# Tuning a minibinder against a bacterial hemerythrin domain protein

The target is a bacterial hemerythrin domain-containing protein.

Target sequence: MNAIELLTSDHEKVAKIFEKLGSTTERSAKTREELFTKLKQELDTHTHLEETIFYPALKENKLTHDMVLEAYEEHHVAKFLLNELEDMEKNREEWKAKLTVLQEAIEHHVEEEEGDLFVKTRKVLDKATLDSLGEQMQDEKLRYTAALPKQPVLS

Starting binder sequence: QAHLSFDFDDEDFEELLQQMPDPALQRVFRRIFLRLKEKARKKKNGKGDLYFRVFKDIFQKMPALRRRRRDDDDDDD

The two are predicted to dock like this:
């Protein structure tokens, strides 16, 4: 699985989690908690792979440089929203509203990547490099997810 | 009263954007704002004000969006 295929697969997983969250109500606080925990893990892992492996391979190229810089800022916004949502009670209408803002930010980010950045990436990186980045990201995904907290550690 | 003006005013949003020091951040937030505006219009469910309250809360809480402060790490100790 090359780098672009791996990242596209991540985008699809995230979209499905947002879809499930969108069908929840304030009465569904446990379901929201479970789905949000999965969403945050997928997004934290995904952005980590992009920022540490994928974007650095593209940041110095004139064709992709500006898009990479903007993508880092989109990540910054998404991470801020994820942290806010994590700390909020999930049985609130305001939680659902903030989740919707996050979803729009992520959908914009995904559309820019799949519609433009990935197209340009195929022009500046050859197949062997994309395959190598994919392998590095797969290995790092396994390491990163094994290190994530599985339960709240706050006491 | 029925027309509460607060959070949906395009001019107020543009003023907030102009306060952002980074053009890349301006573009990102403008796109998010446009998507939220479209969603609020399509739904007609009265949640538009709620979305913009969230958006304004983000502006207030993200230090990178409120430049021109002493966050250049000057003598914070």

All structures and outcomes here are computed rather than measured, so experiments might show different effects on binding.

## Round 1: positions 31 and 58

Changing the binder's Arg31 to Lys and Ile58 to Ala gives a design that is predicted to bind better. In helix 2, Lys31 rests against the target's His108 as the arginine did. In helix 3, Ile58 lies against the target's Phe80 and Leu81, whereas alanine mainly keeps a light contact with Phe80.

Elsewhere, the binder's Val28 gains contacts with Glu73 and Val77, and its Phe55 takes over from Val54 in touching the target's Val101. A smaller side chain may let the helices settle differently, although neither substitution is tested alone. Both enter the template, the best design so far and the basis for the next comparison.

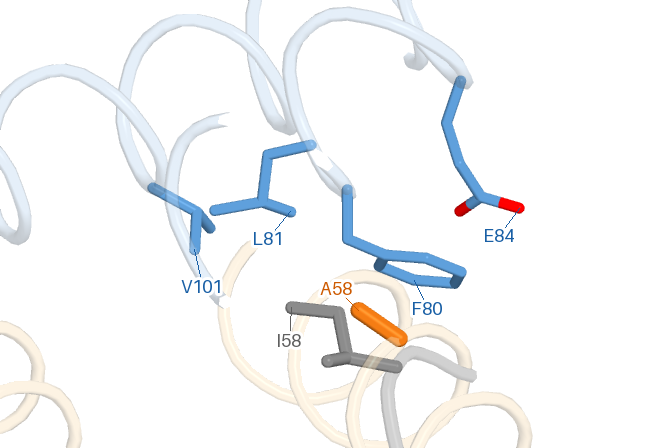
Ile58 to Ala near the target's Phe80, Leu81, Glu84 and Val101, with the old side chain gray, the new one orange and target residues blue. Throughout, dashed lines are the polar contacts of just the one model drawn; a bond that most other predictions lack is treated as absent in the text.

## Round 2: positions 28 and 32

With Val28 to Lys and Ile32 to Leu, the binder ranks far worse, and the model cannot place it reliably. In the template, these helix 2 residues meet the target closely: Val28 touches Glu73, Glu74 and Val77, and Ile32 touches Ala105. Lysine might seem a good partner for the glutamates, but it replaces a compact nonpolar group with a long charged one, while leucine moves the branch point at position 32. Either could spoil the fit, and neither is kept.

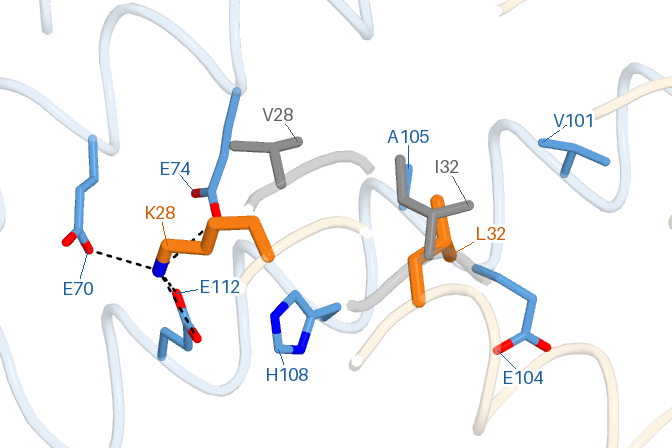
Val28 to Lys and Ile32 to Leu, with target residues including Glu70, Glu74 and Ala105.

## Round 3: positions 10 and 39

Asp10 to Arg together with Lys39 to Arg leaves the ranking essentially unchanged. Position 10, in the binder's helix 1, makes no stable contact with the target in either form. In helix 2, Arg39 reproduces the lysine's contact with the target's Thr100 and its salt bridge to Glu104. One long cation apparently serves as well as the other, and the template stands.

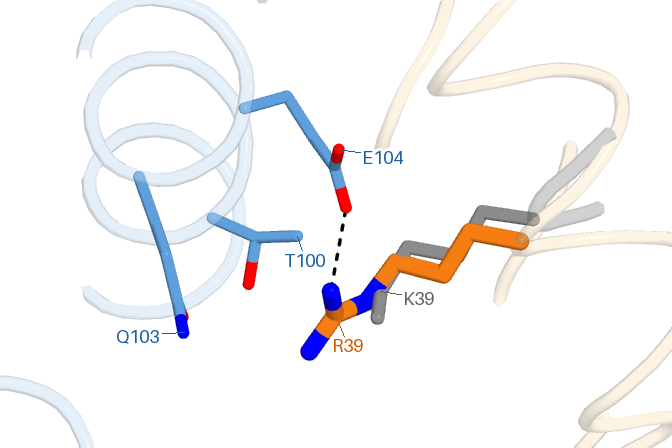
Lys39 to Arg beside the target's Thr100, Gln103 and Glu104.

## Round 4: position 35

The predicted effect of Arg35 to Phe is strongly negative, and no dependable binding arrangement emerges. From helix 2, Arg35 forms salt bridges with the target's Glu104, Glu107 and Glu111, hydrogen bonds to the backbone of Glu104 and lies against His108. Phenylalanine offers bulk, but its ring has neither charge nor hydrogen bond donors. This acidic cluster therefore probably loses its main partner. The template retains arginine.

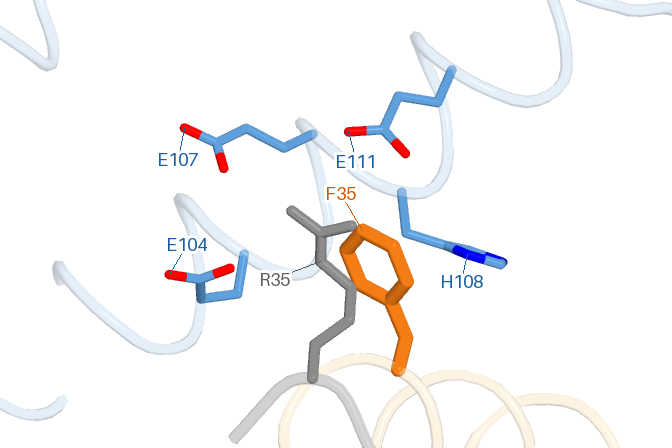
Arg35 to Phe among the target's Glu104, Glu107, His108 and Glu111.

## Round 5: positions 27 and 51

A variant carrying Arg27 to Lys and Tyr51 to Arg is far inferior by the score. Lys27, in helix 2, preserves the salt bridge to the target's Glu70. Arg51, in helix 3, touches Ala97 and Thr100 as the tyrosine did. Nearby, the binder's Leu50 gains a contact with Glu94, and its Lys39 loses Thr100.

These modest shifts do not account for so large a drop. Putting a flexible charge in place of an aromatic ring beside two small, uncharged residues is a plausible cost, but it is not isolated here. Both substitutions are dropped.

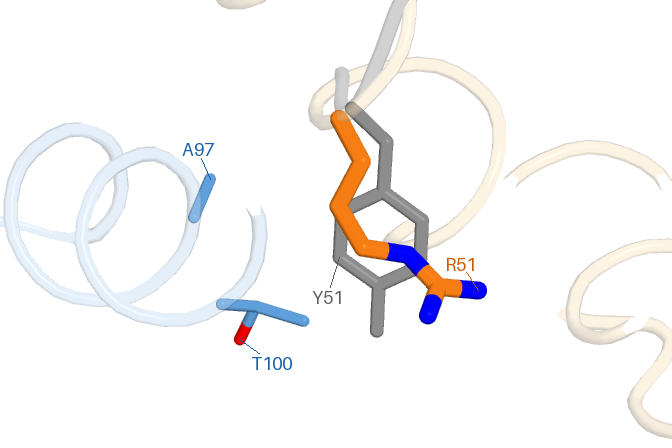
Tyr51 to Arg next to the target's Ala97 and Thr100.

## Round 6: position 36

Replacing Leu36 with Asp yields a binder that is predicted to bind much worse and has no well-defined placement on the target. The leucine, in helix 2, sits against the target's Val101 and Glu104. Aspartate would bring a negative charge up to both a hydrophobic side chain and another carboxylate, so lost nonpolar contact and repulsion probably act together. Leucine stays.

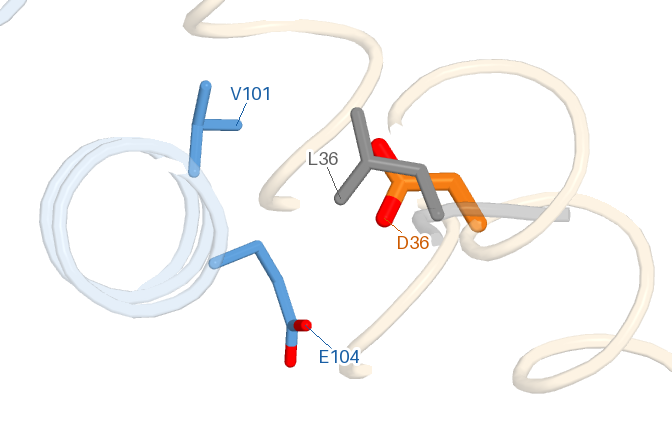
Leu36 to Asp near the target's Val101 and Glu104, with the variant laid onto the earlier design's pose.

## Round 7: positions 51 and 54

Tyr51 to His and Val54 to Ile, both in helix 3, together rank far worse. His51 still meets the target's Ala97 and Thr100. The larger Ile54 keeps the valine's contacts with Ala97 and Lys98 and also reaches Glu94. The binder's Lys31 gains a salt bridge to Glu70, while its Asp57 loses one to Lys98.

Extra bulk at 54 may displace the helix, or histidine may be a poor stand-in for tyrosine. Both variants lacking Tyr51 fare badly, though each carries a second change. The template is unaltered.

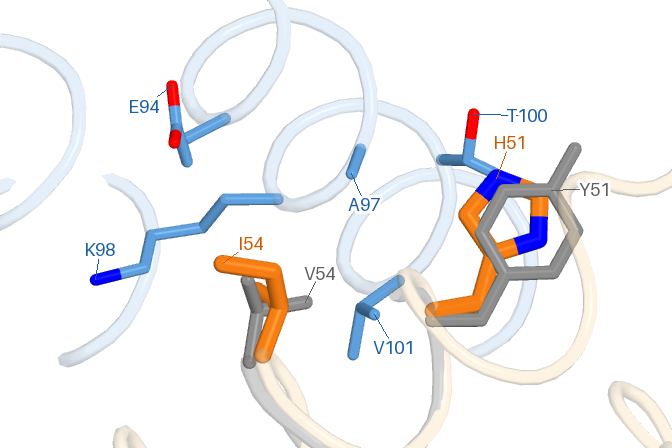
Tyr51 to His and Val54 to Ile, facing the target's Glu94, Ala97, Lys98, Thr100 and Val101.

## Round 8: position 54

Val54 to Ala, made alone, is superior by the score. Alanine touches the target's Ala97 and Lys98 just as valine does, and the only other difference is that the binder's Leu50 leaves Ala97. No new contact explains the gain. A methyl group may be all that this tight spot needs, and alanine also favors a helix more than the beta-branched valine or isoleucine. Ala54 joins Lys31 and Ala58 in the template.

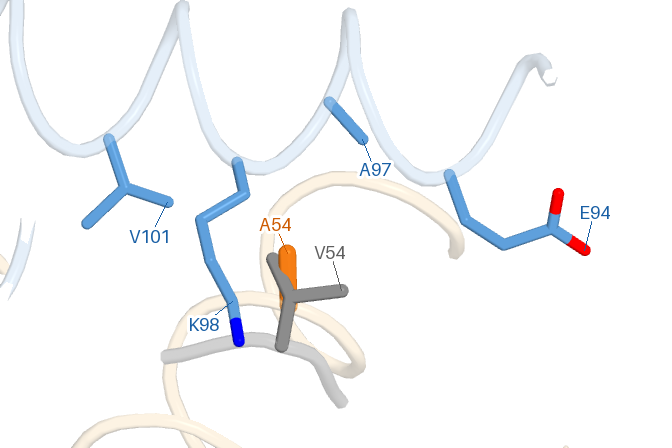
Val54 to Ala near the target's Glu94, Ala97, Lys98 and Val101.

## Round 9: positions 28 and 61

For Val28 to Glu with Lys61 to Arg, the predicted effect is roughly neutral. Glu28 maintains the valine's contacts with the target's Glu73, Glu74 and Val77, despite bringing its charge close to Glu70 and Glu74. A new salt bridge from the binder's Lys31 to Glu74 may offset that repulsion. In helix 3, Arg61 keeps the lysine's salt bridge to Glu84 but rests on that residue instead of Phe80.

Position 28 can thus accept a longer, charged side chain in this setting, which cautions against blaming round 2 on the loss of valine alone. Neither change is adopted.

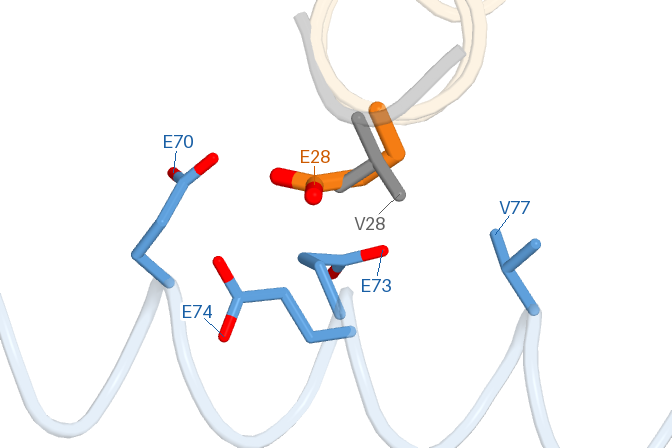
Val28 to Glu beside the target's Glu70, Glu73, Glu74 and Val77.

## Round 10: position 35

When Arg35 changes to Lys, the design is predicted to bind far worse. Lysine still touches the target's Glu104, but of the arginine's salt bridges only the one to Glu111 survives. The backbone hydrogen bond and the contacts with Glu107 and His108 also disappear. Positive charge alone seems insufficient: arginine's broad guanidinium group can engage several acceptors at once, which lysine's single amino group does less well. Arg35 remains.

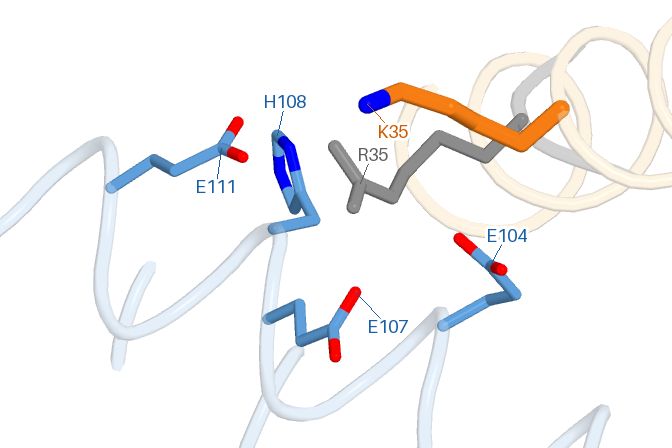
Arg35 to Lys among the target's Glu104, Glu107, His108 and Glu111.

## Round 11: positions 31 and 39

The pairing of Lys31 to Thr and Lys39 to Asn ranks about level with the template. Thr31 still touches the target's His108. Asn39 exchanges the salt bridge to Glu104 for a hydrogen bond and gives up Thr100, which the binder's Leu36 now contacts. Removing two positive charges costs little, suggesting that neither is essential even on this acidic surface. The template keeps both lysines.

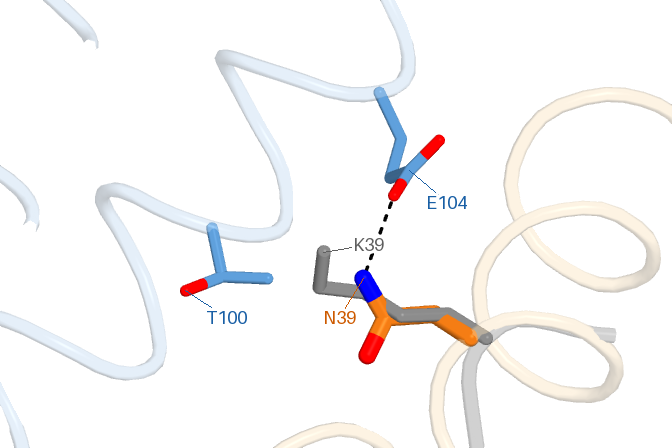
Lys39 to Asn next to the target's Thr100 and Glu104.

## Round 12: position 39

Lys39 to Arg, this time alone, makes no appreciable difference to predicted binding. Arginine again touches the target's Thr100 and pairs with Glu104. Unlike position 35, this site appears content with any of several polar side chains that can reach the glutamate. The substitution is not carried forward.

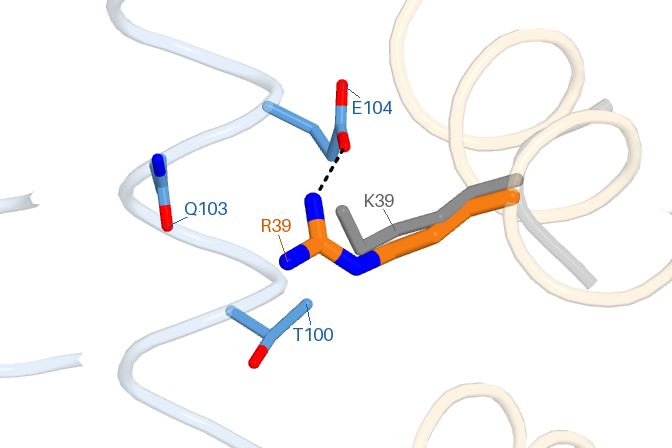
Lys39 to Arg with the target's Thr100, Gln103 and Glu104.

## Round 13: position 27

Reversing a charge with Arg27 to Glu gives a design that is comparable by the score. The salt bridge to the target's Glu70 is lost, and Glu27 finds no lasting partner. That bridge probably contributes little, as is common for ion pairs exposed to water. The result also makes Tyr51 to Arg the likelier cause of the drop in round 5. Arg27 stays in the template.

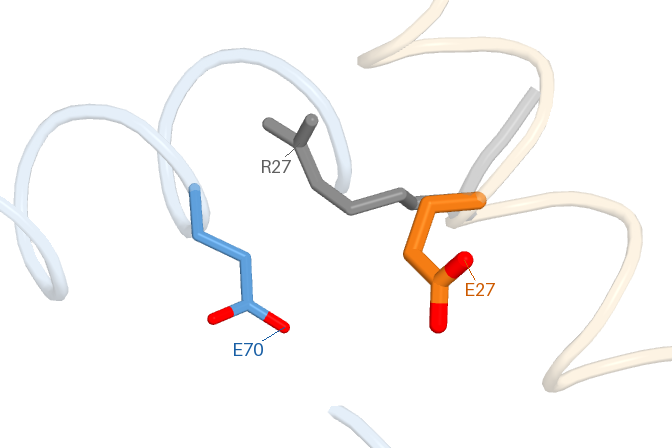
Arg27 to Glu near the target's Glu70.

## Round 14: position 12

The predicted effect of Asp12 to Glu is negligible. This helix 1 position keeps its negative charge and has no persistent target contact before or after. The binder's Leu36 and Leu50 pick up contacts with Thr100 and Ala97, respectively, without any evident benefit. The template is retained.

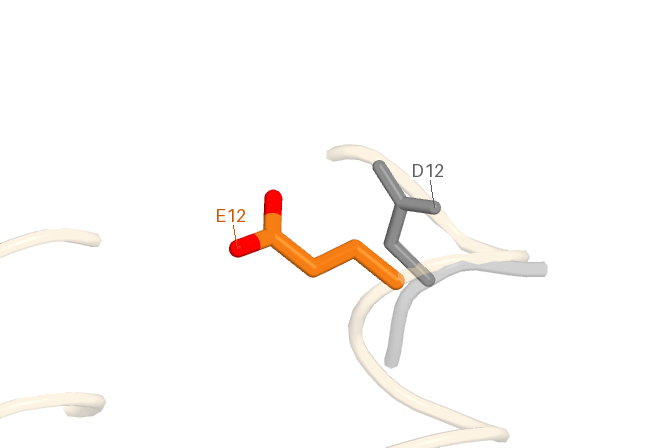
Asp12 to Glu, with no target residue close enough to be drawn.

## Round 15: positions 27 and 36

With Arg27 to Pro and Leu36 to Tyr, the binder ranks much worse. Pro27 loses the salt bridge to the target's Glu70, and the binder's Ala24 and Val28 lose contacts with Glu73 and Glu74, respectively. Tyr36 keeps the leucine's contacts with Val101 and Glu104 and adds hydrogen bonds to the backbone of Val101 and Ala105.

Round 13 suggests that the missing salt bridge is not the problem. Proline may distort helix 2, or the tyrosine ring may be too large for its site despite the new bonds. Both are set aside.

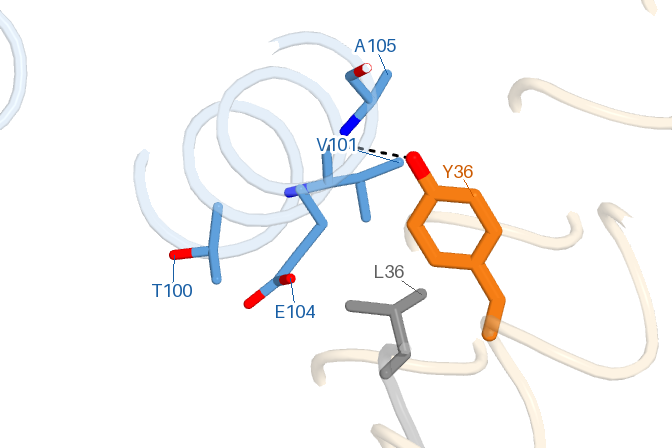
Leu36 to Tyr facing the target's Thr100, Val101, Glu104 and Ala105.

## Round 16: position 58

Ala58 to Leu is predicted to bind worse. Alanine only grazes the target's Phe80, Leu81 and Lys98, whereas leucine sits firmly against Phe80 and Leu81. Over in helix 2, however, the binder's Ala24 loses Glu73, and its Val28 loses Glu73 and Val77, the very contacts it gains in round 1. Bulk at 58, whether leucine or isoleucine, thus seems to improve local packing at the expense of the overall fit. Alanine is kept.

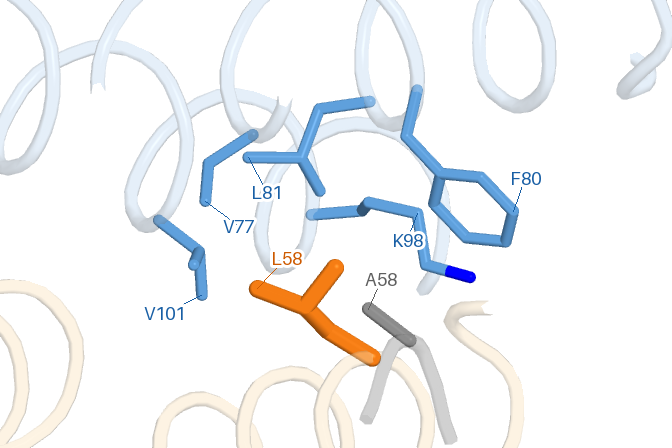
Ala58 to Leu near the target's Val77, Phe80, Leu81, Lys98 and Val101.

## What the target asks of a binder

The best design is the template from round 8, which carries Arg31 to Lys, Val54 to Ala and Ile58 to Ala. It ranks far better than the starting binder, and its interface is predicted with confidence.

Final binder sequence: QAHLSFDFDDEDFEELLQQMPDPALQRVFRKIFLRLKEKARKKKNGKGDLYFRAFKDAFQKMPALRRRRRDDDDDDD

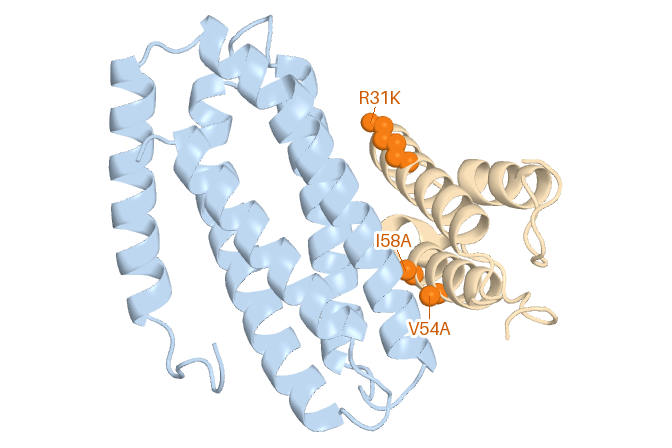
The final complex, with the target pale blue, the binder pale orange and the side chains that differ from the start as orange spheres.

The predictions favor a binder whose helices 2 and 3 lie closely against the target's helices. Helix 2 needs arginine at 35, facing the target's Glu104, Glu107 and Glu111, and leucine suits position 36 against Val101. On helix 3, alanine is preferred at 54, opposite Ala97 and Lys98, and at 58, opposite Phe80 and Leu81. The binder's Ile32 and Tyr51 look worth keeping, although that evidence comes only from paired substitutions.

Binder positions 27, 31 and 39 accept varied polar residues, and the changes tried at 10 and 12 matter little. The predictions argue against replacing Arg35, even with lysine, placing an acid at 36, or enlarging 54 and 58. Proline at 27 and tyrosine at 36 are also suspect. On this surface, an added contact appears useful only if both helices can still sit well.